# Shaping a minibinder for a Pseudomonas DUF4288 protein

The target was a DUF4288 domain-containing protein from Pseudomonas.

Target sequence: MNWYAAHIVMQIVLTGRNDVIAWENVVLLHAPNDEDAYSKADAIGHLSEGDSGGTMEWDGSPARMVYRGTRRLASISSPSDVNNNPSDGCEVTYMQLEFDNEEALKGFMNGDGRANLLE

Starting binder: METYFYKVKDRDEAVDKAIEKLFELLAEGEEEALIIVEADDGDYIYEFKVEDLGDGKVKIKQKAKKA

The predicted pose of the binder on its target:
Amino acid sequence: MNWYAAHIVMQIVLTGRNDVIAWENVVLLHAPNDEDAYSKADAIGHLSEGDSGGTMEWDGSPARMVYRGTRRLASISSPSDVNNNPSDGCEVTYMQLEFDNEEALKGFMNGDGRANLLE
Amino acid sequence: METYFYKVKDRDEAVDKAIEKLFELLAEGEEEALIIVEADDGDYIYEFKVEDLGDGKVKIKQKAKKA
Repeated sequence: MNWYAAHIVMQIVLTGRNDVIAWENVVLLHAPNDEDAYSKADAIGHLSEGDSGGTMEWDGSPARMVYRGTRRLASISSPSDVNNNPSDGCEVTYMQLEFDNEEALKGFMNGDGRANLLE
Repeated sequence: METYFYKVKDRDEAVDKAIEKLFELLAEGEEEALIIVEADDGDYIYEFKVEDLGDGKVKIKQKAKKA
């Protein structure tokens, strides 16, 4: 079993606006190999999709969360005998990101672009 | 609370460094740390607090921001 940090990207899709906003959530995953870690990250991303029954808003606009992918999976170099373990799937940080357009978001997912970081 | 300082190239390396330190805290039984990581695009500040839940499990309370 290994620990991984998965960078899960959710786009906040807005109604009536063309702002390109995303959240990158970094979560800790306990998995036997890379493929299982990616599968866990994908499951979290898909479970996080939705619009809260049409009630979700971002900055006053109707919004929905759309899973765009796991941008990065990093193996964690940890001591083999950690006395206390974090929860599988726990979030350790996130970042709200703004992009000039959808192409910039796609570039970011591929490691080619930069995002404007929002707090 | 101890404060740790690192220099890296980008946010991905800052996250990696912060998580490496988090696992060191867990292994040493430390309860909290402030991690400041200087990157080319600014500073990333991570505050981890480890809350003991019993049964060998912990809860990580975290704050992060870019300065």

All structures and effects on binding described here were predicted by computer, and none was measured in a laboratory.

## The helix and the strands beside it

The first design made the swap E20→Q in the binder's helix, where the glutamate had no lasting contact with the target. Predicted binding was essentially unchanged, so the starting binder remained the current lead. The glutamine only grazed target S77, probably too lightly to matter.

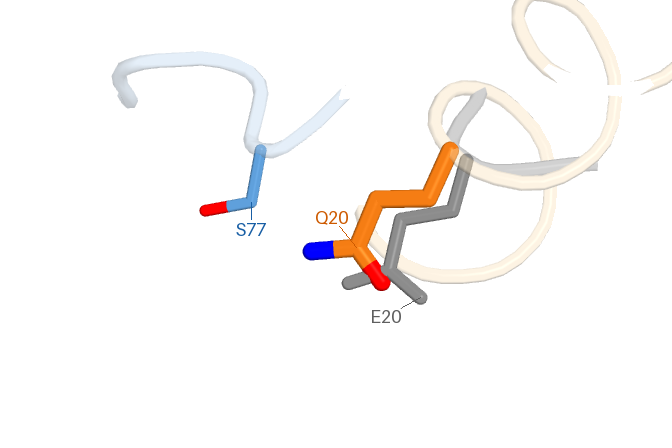
E20→Q beside target S77, with the old side chain in gray, the new one in orange and the target's residues in blue. In every panel, a dashed line is a polar contact in that particular model; some don't hold up in repeat predictions, and the text doesn't count them.

Next came E20→Q/A64→N, adding a swap at a loop alanine that brushed target T93. This design was expected to be a stronger binder and became the current lead. Q20 and N64 lightly touched target S77 and Y94, respectively. Elsewhere, binder A27 settled against target V82, binder F48 met target V92, and binder V58 gained a backbone hydrogen bond with target S87. Since Q20 alone had been neutral, the gain presumably came from N64 or the pairing.

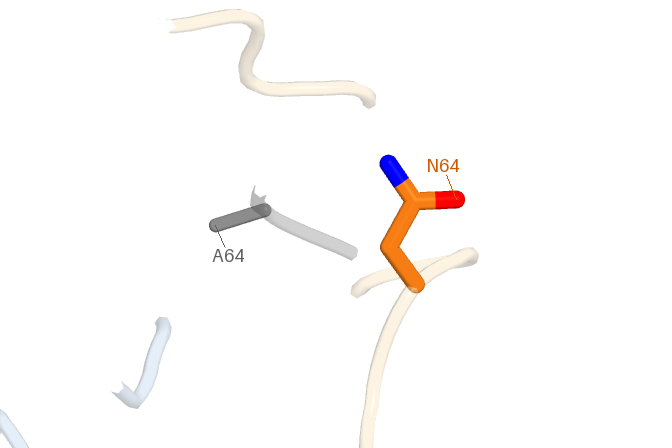
A64→N, with the old binder laid onto the new pose and no target residue near enough to draw.

V15→I/F48→I changed a helix valine resting on target H7 and V26 and the strand phenylalanine against target V92. A weaker binder was expected. The pose shifted, I15 traded target V26 for M95, and I48 made no steady contact. Binder I19 also lost target V92. The new shapes may have fitted less well, though neither swap was tested alone.

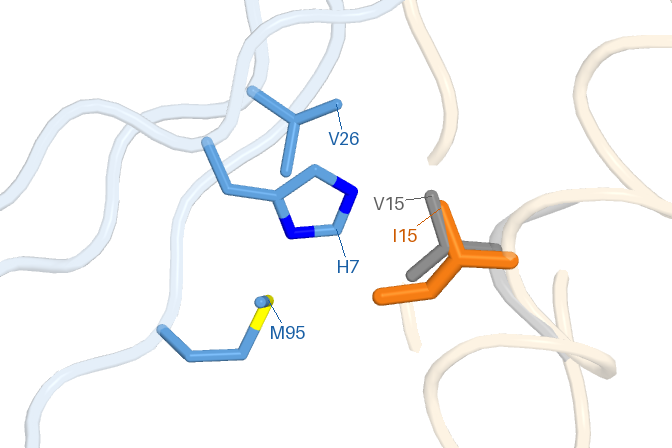
V15→I with target H7, V26 and M95.

Q62→I replaced a strand glutamine that lay against target V92 and T93 and hydrogen-bonded to T93 and the Y94 backbone. The result was expected to be a weaker binder. Isoleucine kept the local packing, but its side chain could not make those bonds, and binder A27, Y46 and F48 lost contacts. The missing polar group was plausibly part of the cost.

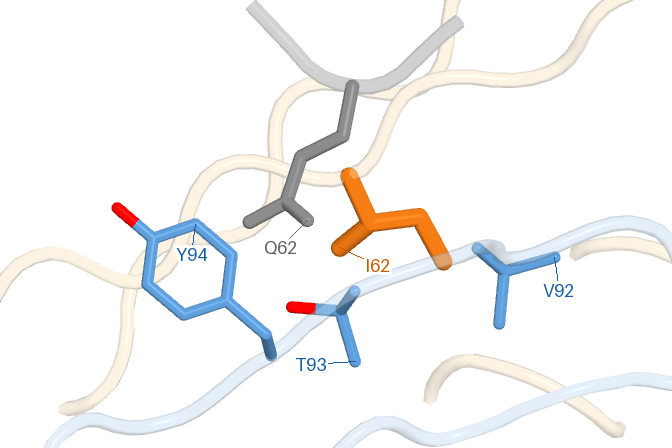
Q62→I with target V92, T93 and Y94.

In D16→S/Y46→F, the aspartate had formed a salt bridge with target R72, and the tyrosine had leaned on target T93. This design was expected to be a much weaker binder. It could not be placed reliably on the target, leaving no new contacts to read. Losing the charge pair was a reasonable suspect, but the tyrosine's hydroxyl had gone too.

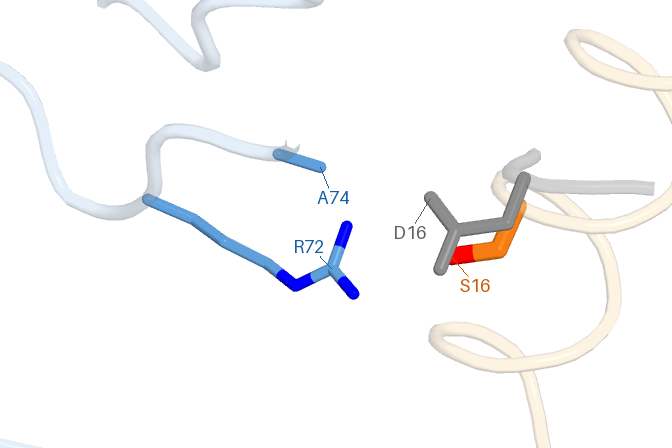
D16→S laid onto the earlier pose, with target R72 and A74.

T3→V altered a threonine in the binder's first strand that had no regular partner on the target. The prediction was for a far weaker binder, with no dependable pose. The interface contacts did not explain this.

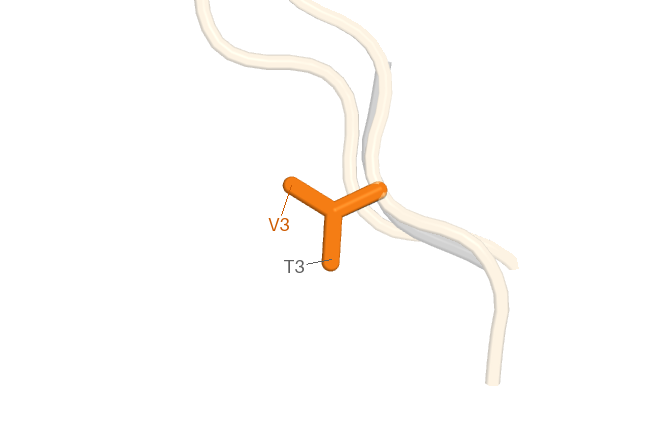
T3→V laid onto the earlier pose, with no target residue close enough to show.

## The binder's tail and the helix's hydrophobic face

N64→A/K65→R changed the tail, where the asparagine grazed target Y94 and the lysine lay on Y94 while pairing with target E91. The design was expected to be a weaker binder. A64 brushed target T93, and R65 just reached target E119 without keeping the salt bridge. Binder A27 also lost target P79 and V82. Either the broken charge pair or the return to alanine could have been responsible.

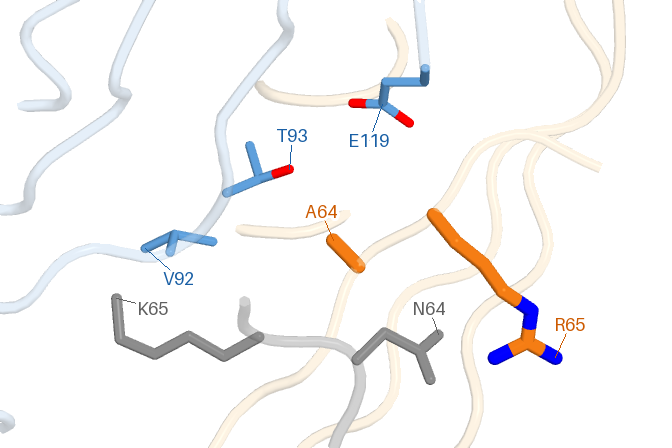
N64→A/K65→R with target V92, T93 and E119, the old binder laid onto the new pose.

I19→V/F23→A shortened two helix side chains. The isoleucine had touched target L28, I76 and V92, while the phenylalanine sat among target W3, L28, I76, S78 and P86. Binding was predicted to weaken. In a shifted pose, V19 kept the same partners, but A23 only skimmed target I76. That suggested the loss of the ring from a largely hydrophobic patch as the cause, although the swaps were not separated.

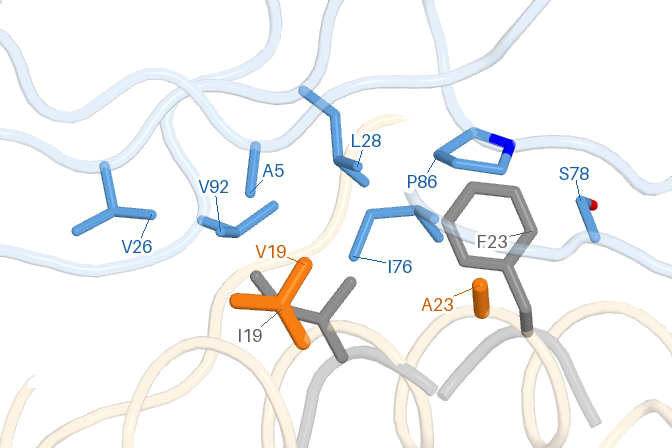
I19→V/F23→A with target A5, V26, L28, I76, S78, P86 and V92.

D41→E/K65→E lengthened a loop aspartate with no steady contact and reversed the charge of the lysine beside target E91 and Y94. A much weaker binder was expected, and no trustworthy pose emerged. Repulsion between binder E65 and target E91 would have made chemical sense, but an effect of E41 could not be excluded.

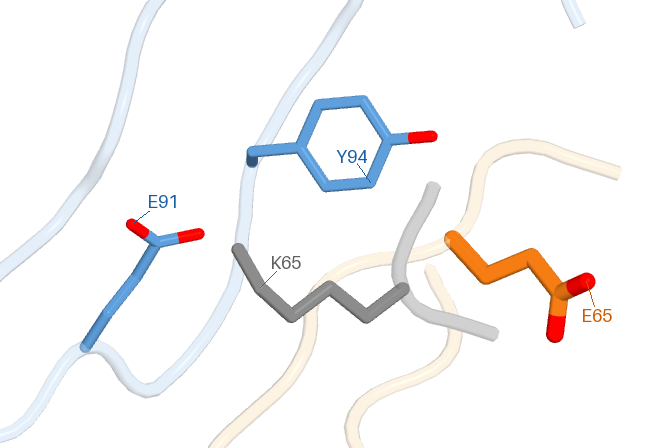
K65→E laid onto the earlier pose, with target E91 and Y94.

## The strands facing target V92

F48→P put proline in place of the strand phenylalanine that rested on target V92. This design was expected to be a stronger binder and took over as the current lead, carrying Q20 and N64 with it. Proline itself made no lasting contact. The binder shifted, bringing its L26 against target N84 and N85 and its L53 against N84, while its V15 and Y46 lost packing. Proline restricts the backbone and lacks an amide hydrogen, so it may have reshaped the strand in a way that favored this seating on the target's loop.

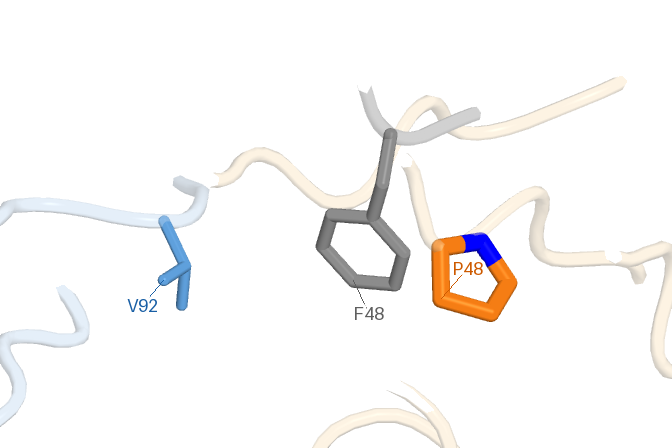
F48→P beside target V92.

Q62→I was then made in the new lead, where the glutamine no longer had a steady contact. Here it was expected to give a far weaker binder. I62 lay against target V92, and its backbone hydrogen-bonded to V92 and T93, but binder L26 and L53 lost their new packing on the target's loop. Strand contacts had apparently been gained at the loop's expense. Lost side-chain bonds to the target could not explain the result this time.

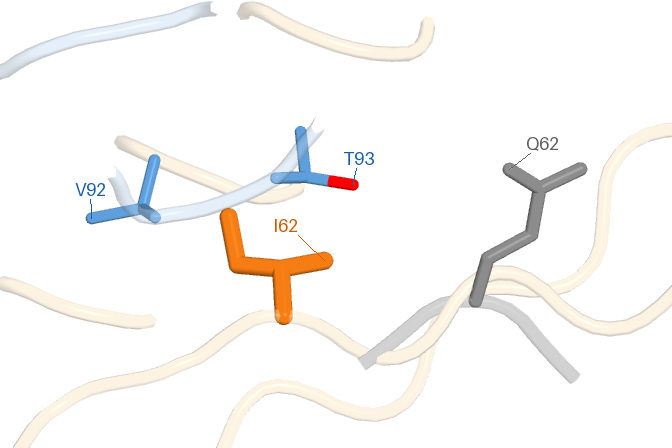
Q62→I with target V92 and T93, the old binder laid onto the new pose.

## Along the helix and out to the tail

R11→L/Q62→I combined that strand swap with a change to a helix arginine, which rested on target M95 near the like-charged target R71. The pair was expected to make a much weaker binder. L11 and I62 only grazed target M95 and T93, respectively, and binder L26 and L53 again lost loop contacts. Since Q62→I alone had been so costly, little could be inferred about the leucine.

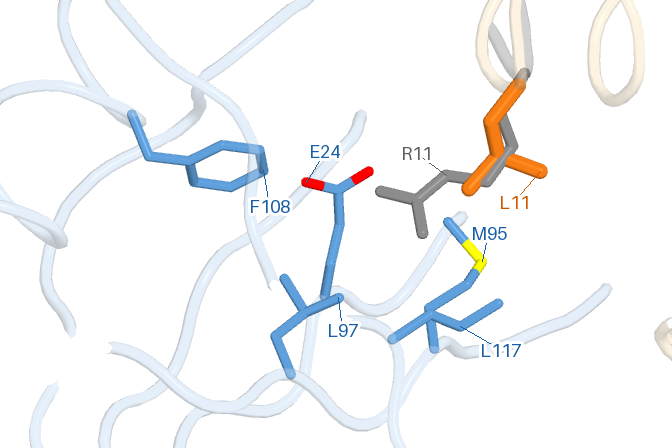
R11→L with target E24, M95, L97, F108 and L117.

D10→T/F23→Y changed a loop aspartate without a target partner and added a hydroxyl to the ring lodged among target W3, L28, I76, S78 and P86. Predicted binding fell sharply, and the pose became uncertain. The hydroxyl might have been hard to bury in that patch, though the loop swap could also have mattered.

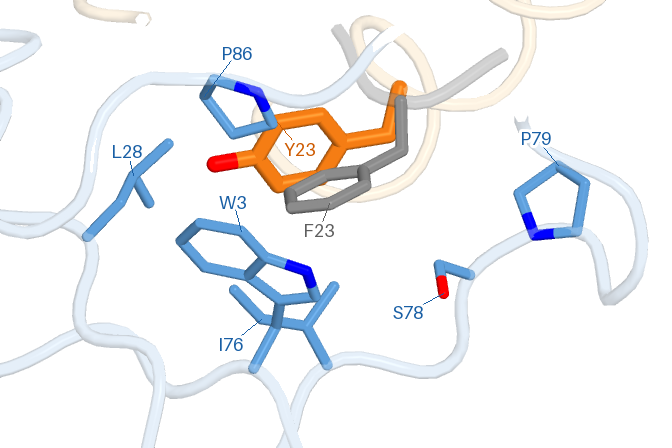
F23→Y laid onto the earlier pose, with target W3, L28, I76, S78, P79 and P86.

K65→R was tried alone, at a lysine that had no persistent contact in the current lead. The design was expected to bind about as well, and the swap was not kept. Arginine lay against target L117, evidently adding little. With the bridge to target E91 already absent, there may have been little to lose either.

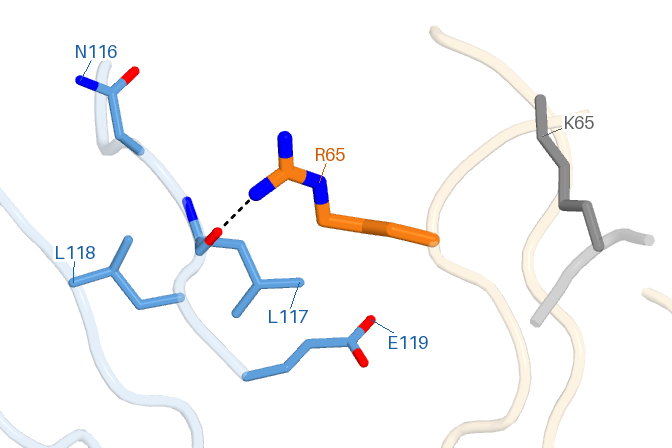
K65→R with target N116, L117, L118 and E119, the old binder laid onto the new pose.

R11→K/Q20→E exchanged the arginine on target M95 and the glutamine skimming target S77. This was expected to be a weaker binder. Lysine still rested on target M95 and was no longer close to R71, while E20 had no steady contact. These small changes offered no clear explanation, especially as glutamate and glutamine at position 20 had been interchangeable at the start.

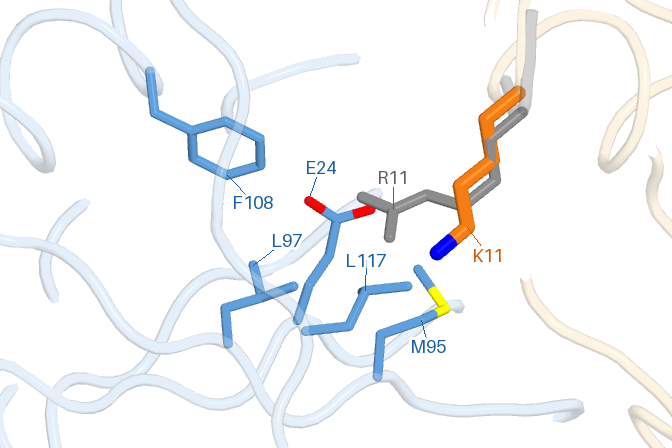
R11→K with target E24, M95, L97, F108 and L117.

## The pairing strand, the arginine patch and the target's loop

I60→V trimmed a strand residue that both pressed against target V92 and shared a backbone hydrogen bond with it. The expected result was a much weaker binder. The pose moved, and valine only brushed target E91 and V92, without the hydrogen bond. Binder G56 lost its backbone bond to target S87, and binder L26 and L53 lost loop contacts. Isoleucine's extra carbon seemed to help hold the strand where its backbone could pair.

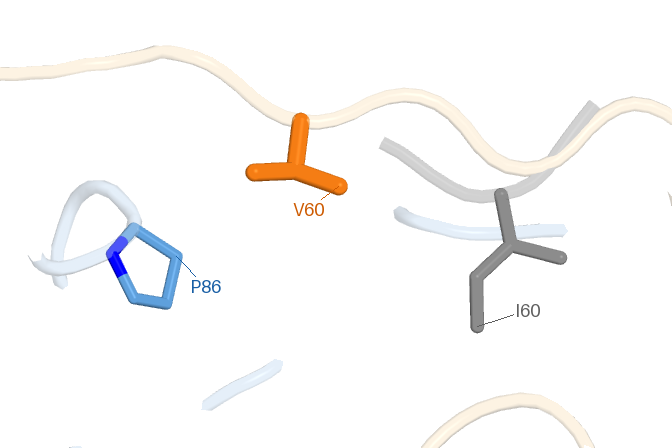
I60→V with target P86, the old binder laid onto the new pose.

R11→A/D12→E removed the arginine lying on target M95 and lengthened an aspartate that bridged to target R71 and R72, close to the acidic target E24. A weaker binder was predicted. E12 kept both salt bridges, but A11 made no lasting contact, and binder I19 lost target L28. The lost packing may have outweighed any relief from separating like charges.

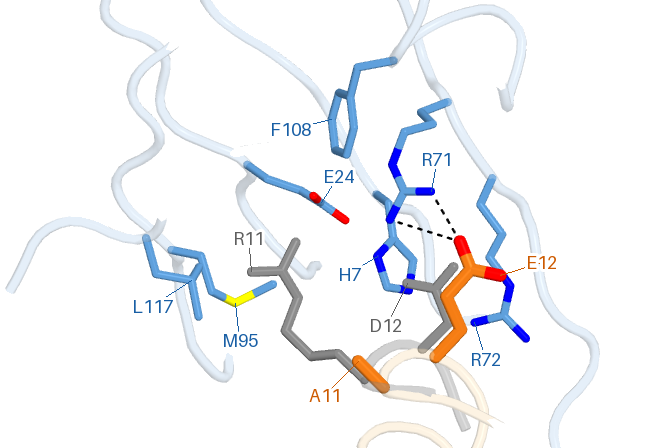
R11→A/D12→E with target H7, E24, R71, R72, M95, F108 and L117.

L53→I/V58→S changed the loop leucine against target N84 and a strand valine in light contact with target L28, P86, C90, E91 and V92. The design was expected to be a far weaker binder. I53 merely grazed target S87, and S58 brushed target N85 and P86. Altered branching at position 53, a small polar residue in partly nonpolar surroundings at 58, or both may have loosened the hold on the loop.

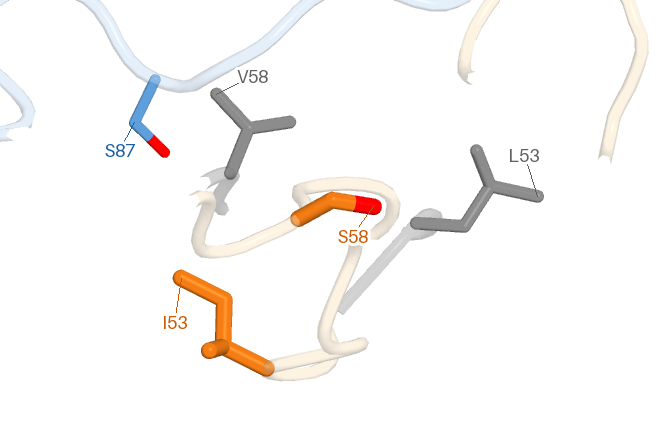
L53→I/V58→S with target S87, the old binder laid onto the new pose.

## The interface as a whole

The best design was E20→Q/F48→P/A64→N. It was expected to be a much stronger binder than the starting sequence, and its interface was predicted with confidence.

Final binder: METYFYKVKDRDEAVDKAIQKLFELLAEGEEEALIIVEADDGDYIYEPKVEDLGDGKVKIKQKNKKA

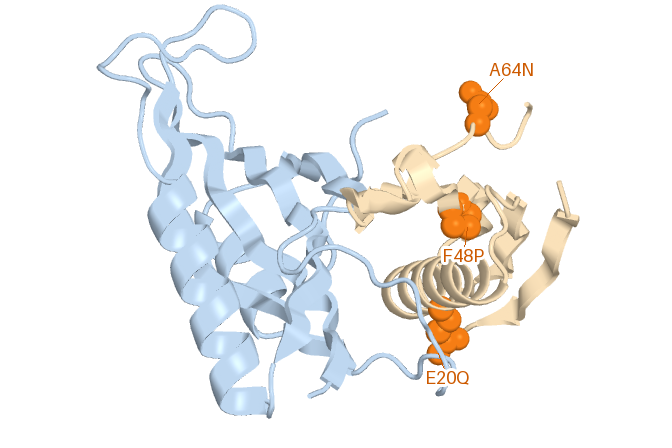
The final complex, with the target in pale blue, the binder in pale orange and the side chains that differ from the start as orange spheres.

The predictions favored a helix with a hydrophobic face and an acidic patch. Binder F23 placed a nonpolar ring among target W3, L28, I76 and P86, flanked by the binder's aliphatic I19 and L22 and its small A27. Binder D12 and D16 met the target's R71 and R72 patch, binder R11 laid a long side chain on target M95, and, outside the helix, binder D41 paired with target R114.

They also favored a close fit along the target's loop and the strand that follows it. Leucines at binder positions 26 and 53 gripped target N84, while the backbones of binder G56 and I60 bonded to target S87 and V92. Proline at 48 appeared to support this arrangement indirectly, in a binder already carrying Q20 and N64.

The single swaps that the predictions most clearly disfavored were I60→V, Q62→I and T3→V. Shrinking or hydroxylating binder F23, removing the charge of D16, replacing R11 and altering L53 or V58 also looked worth avoiding, though that evidence came only from paired swaps.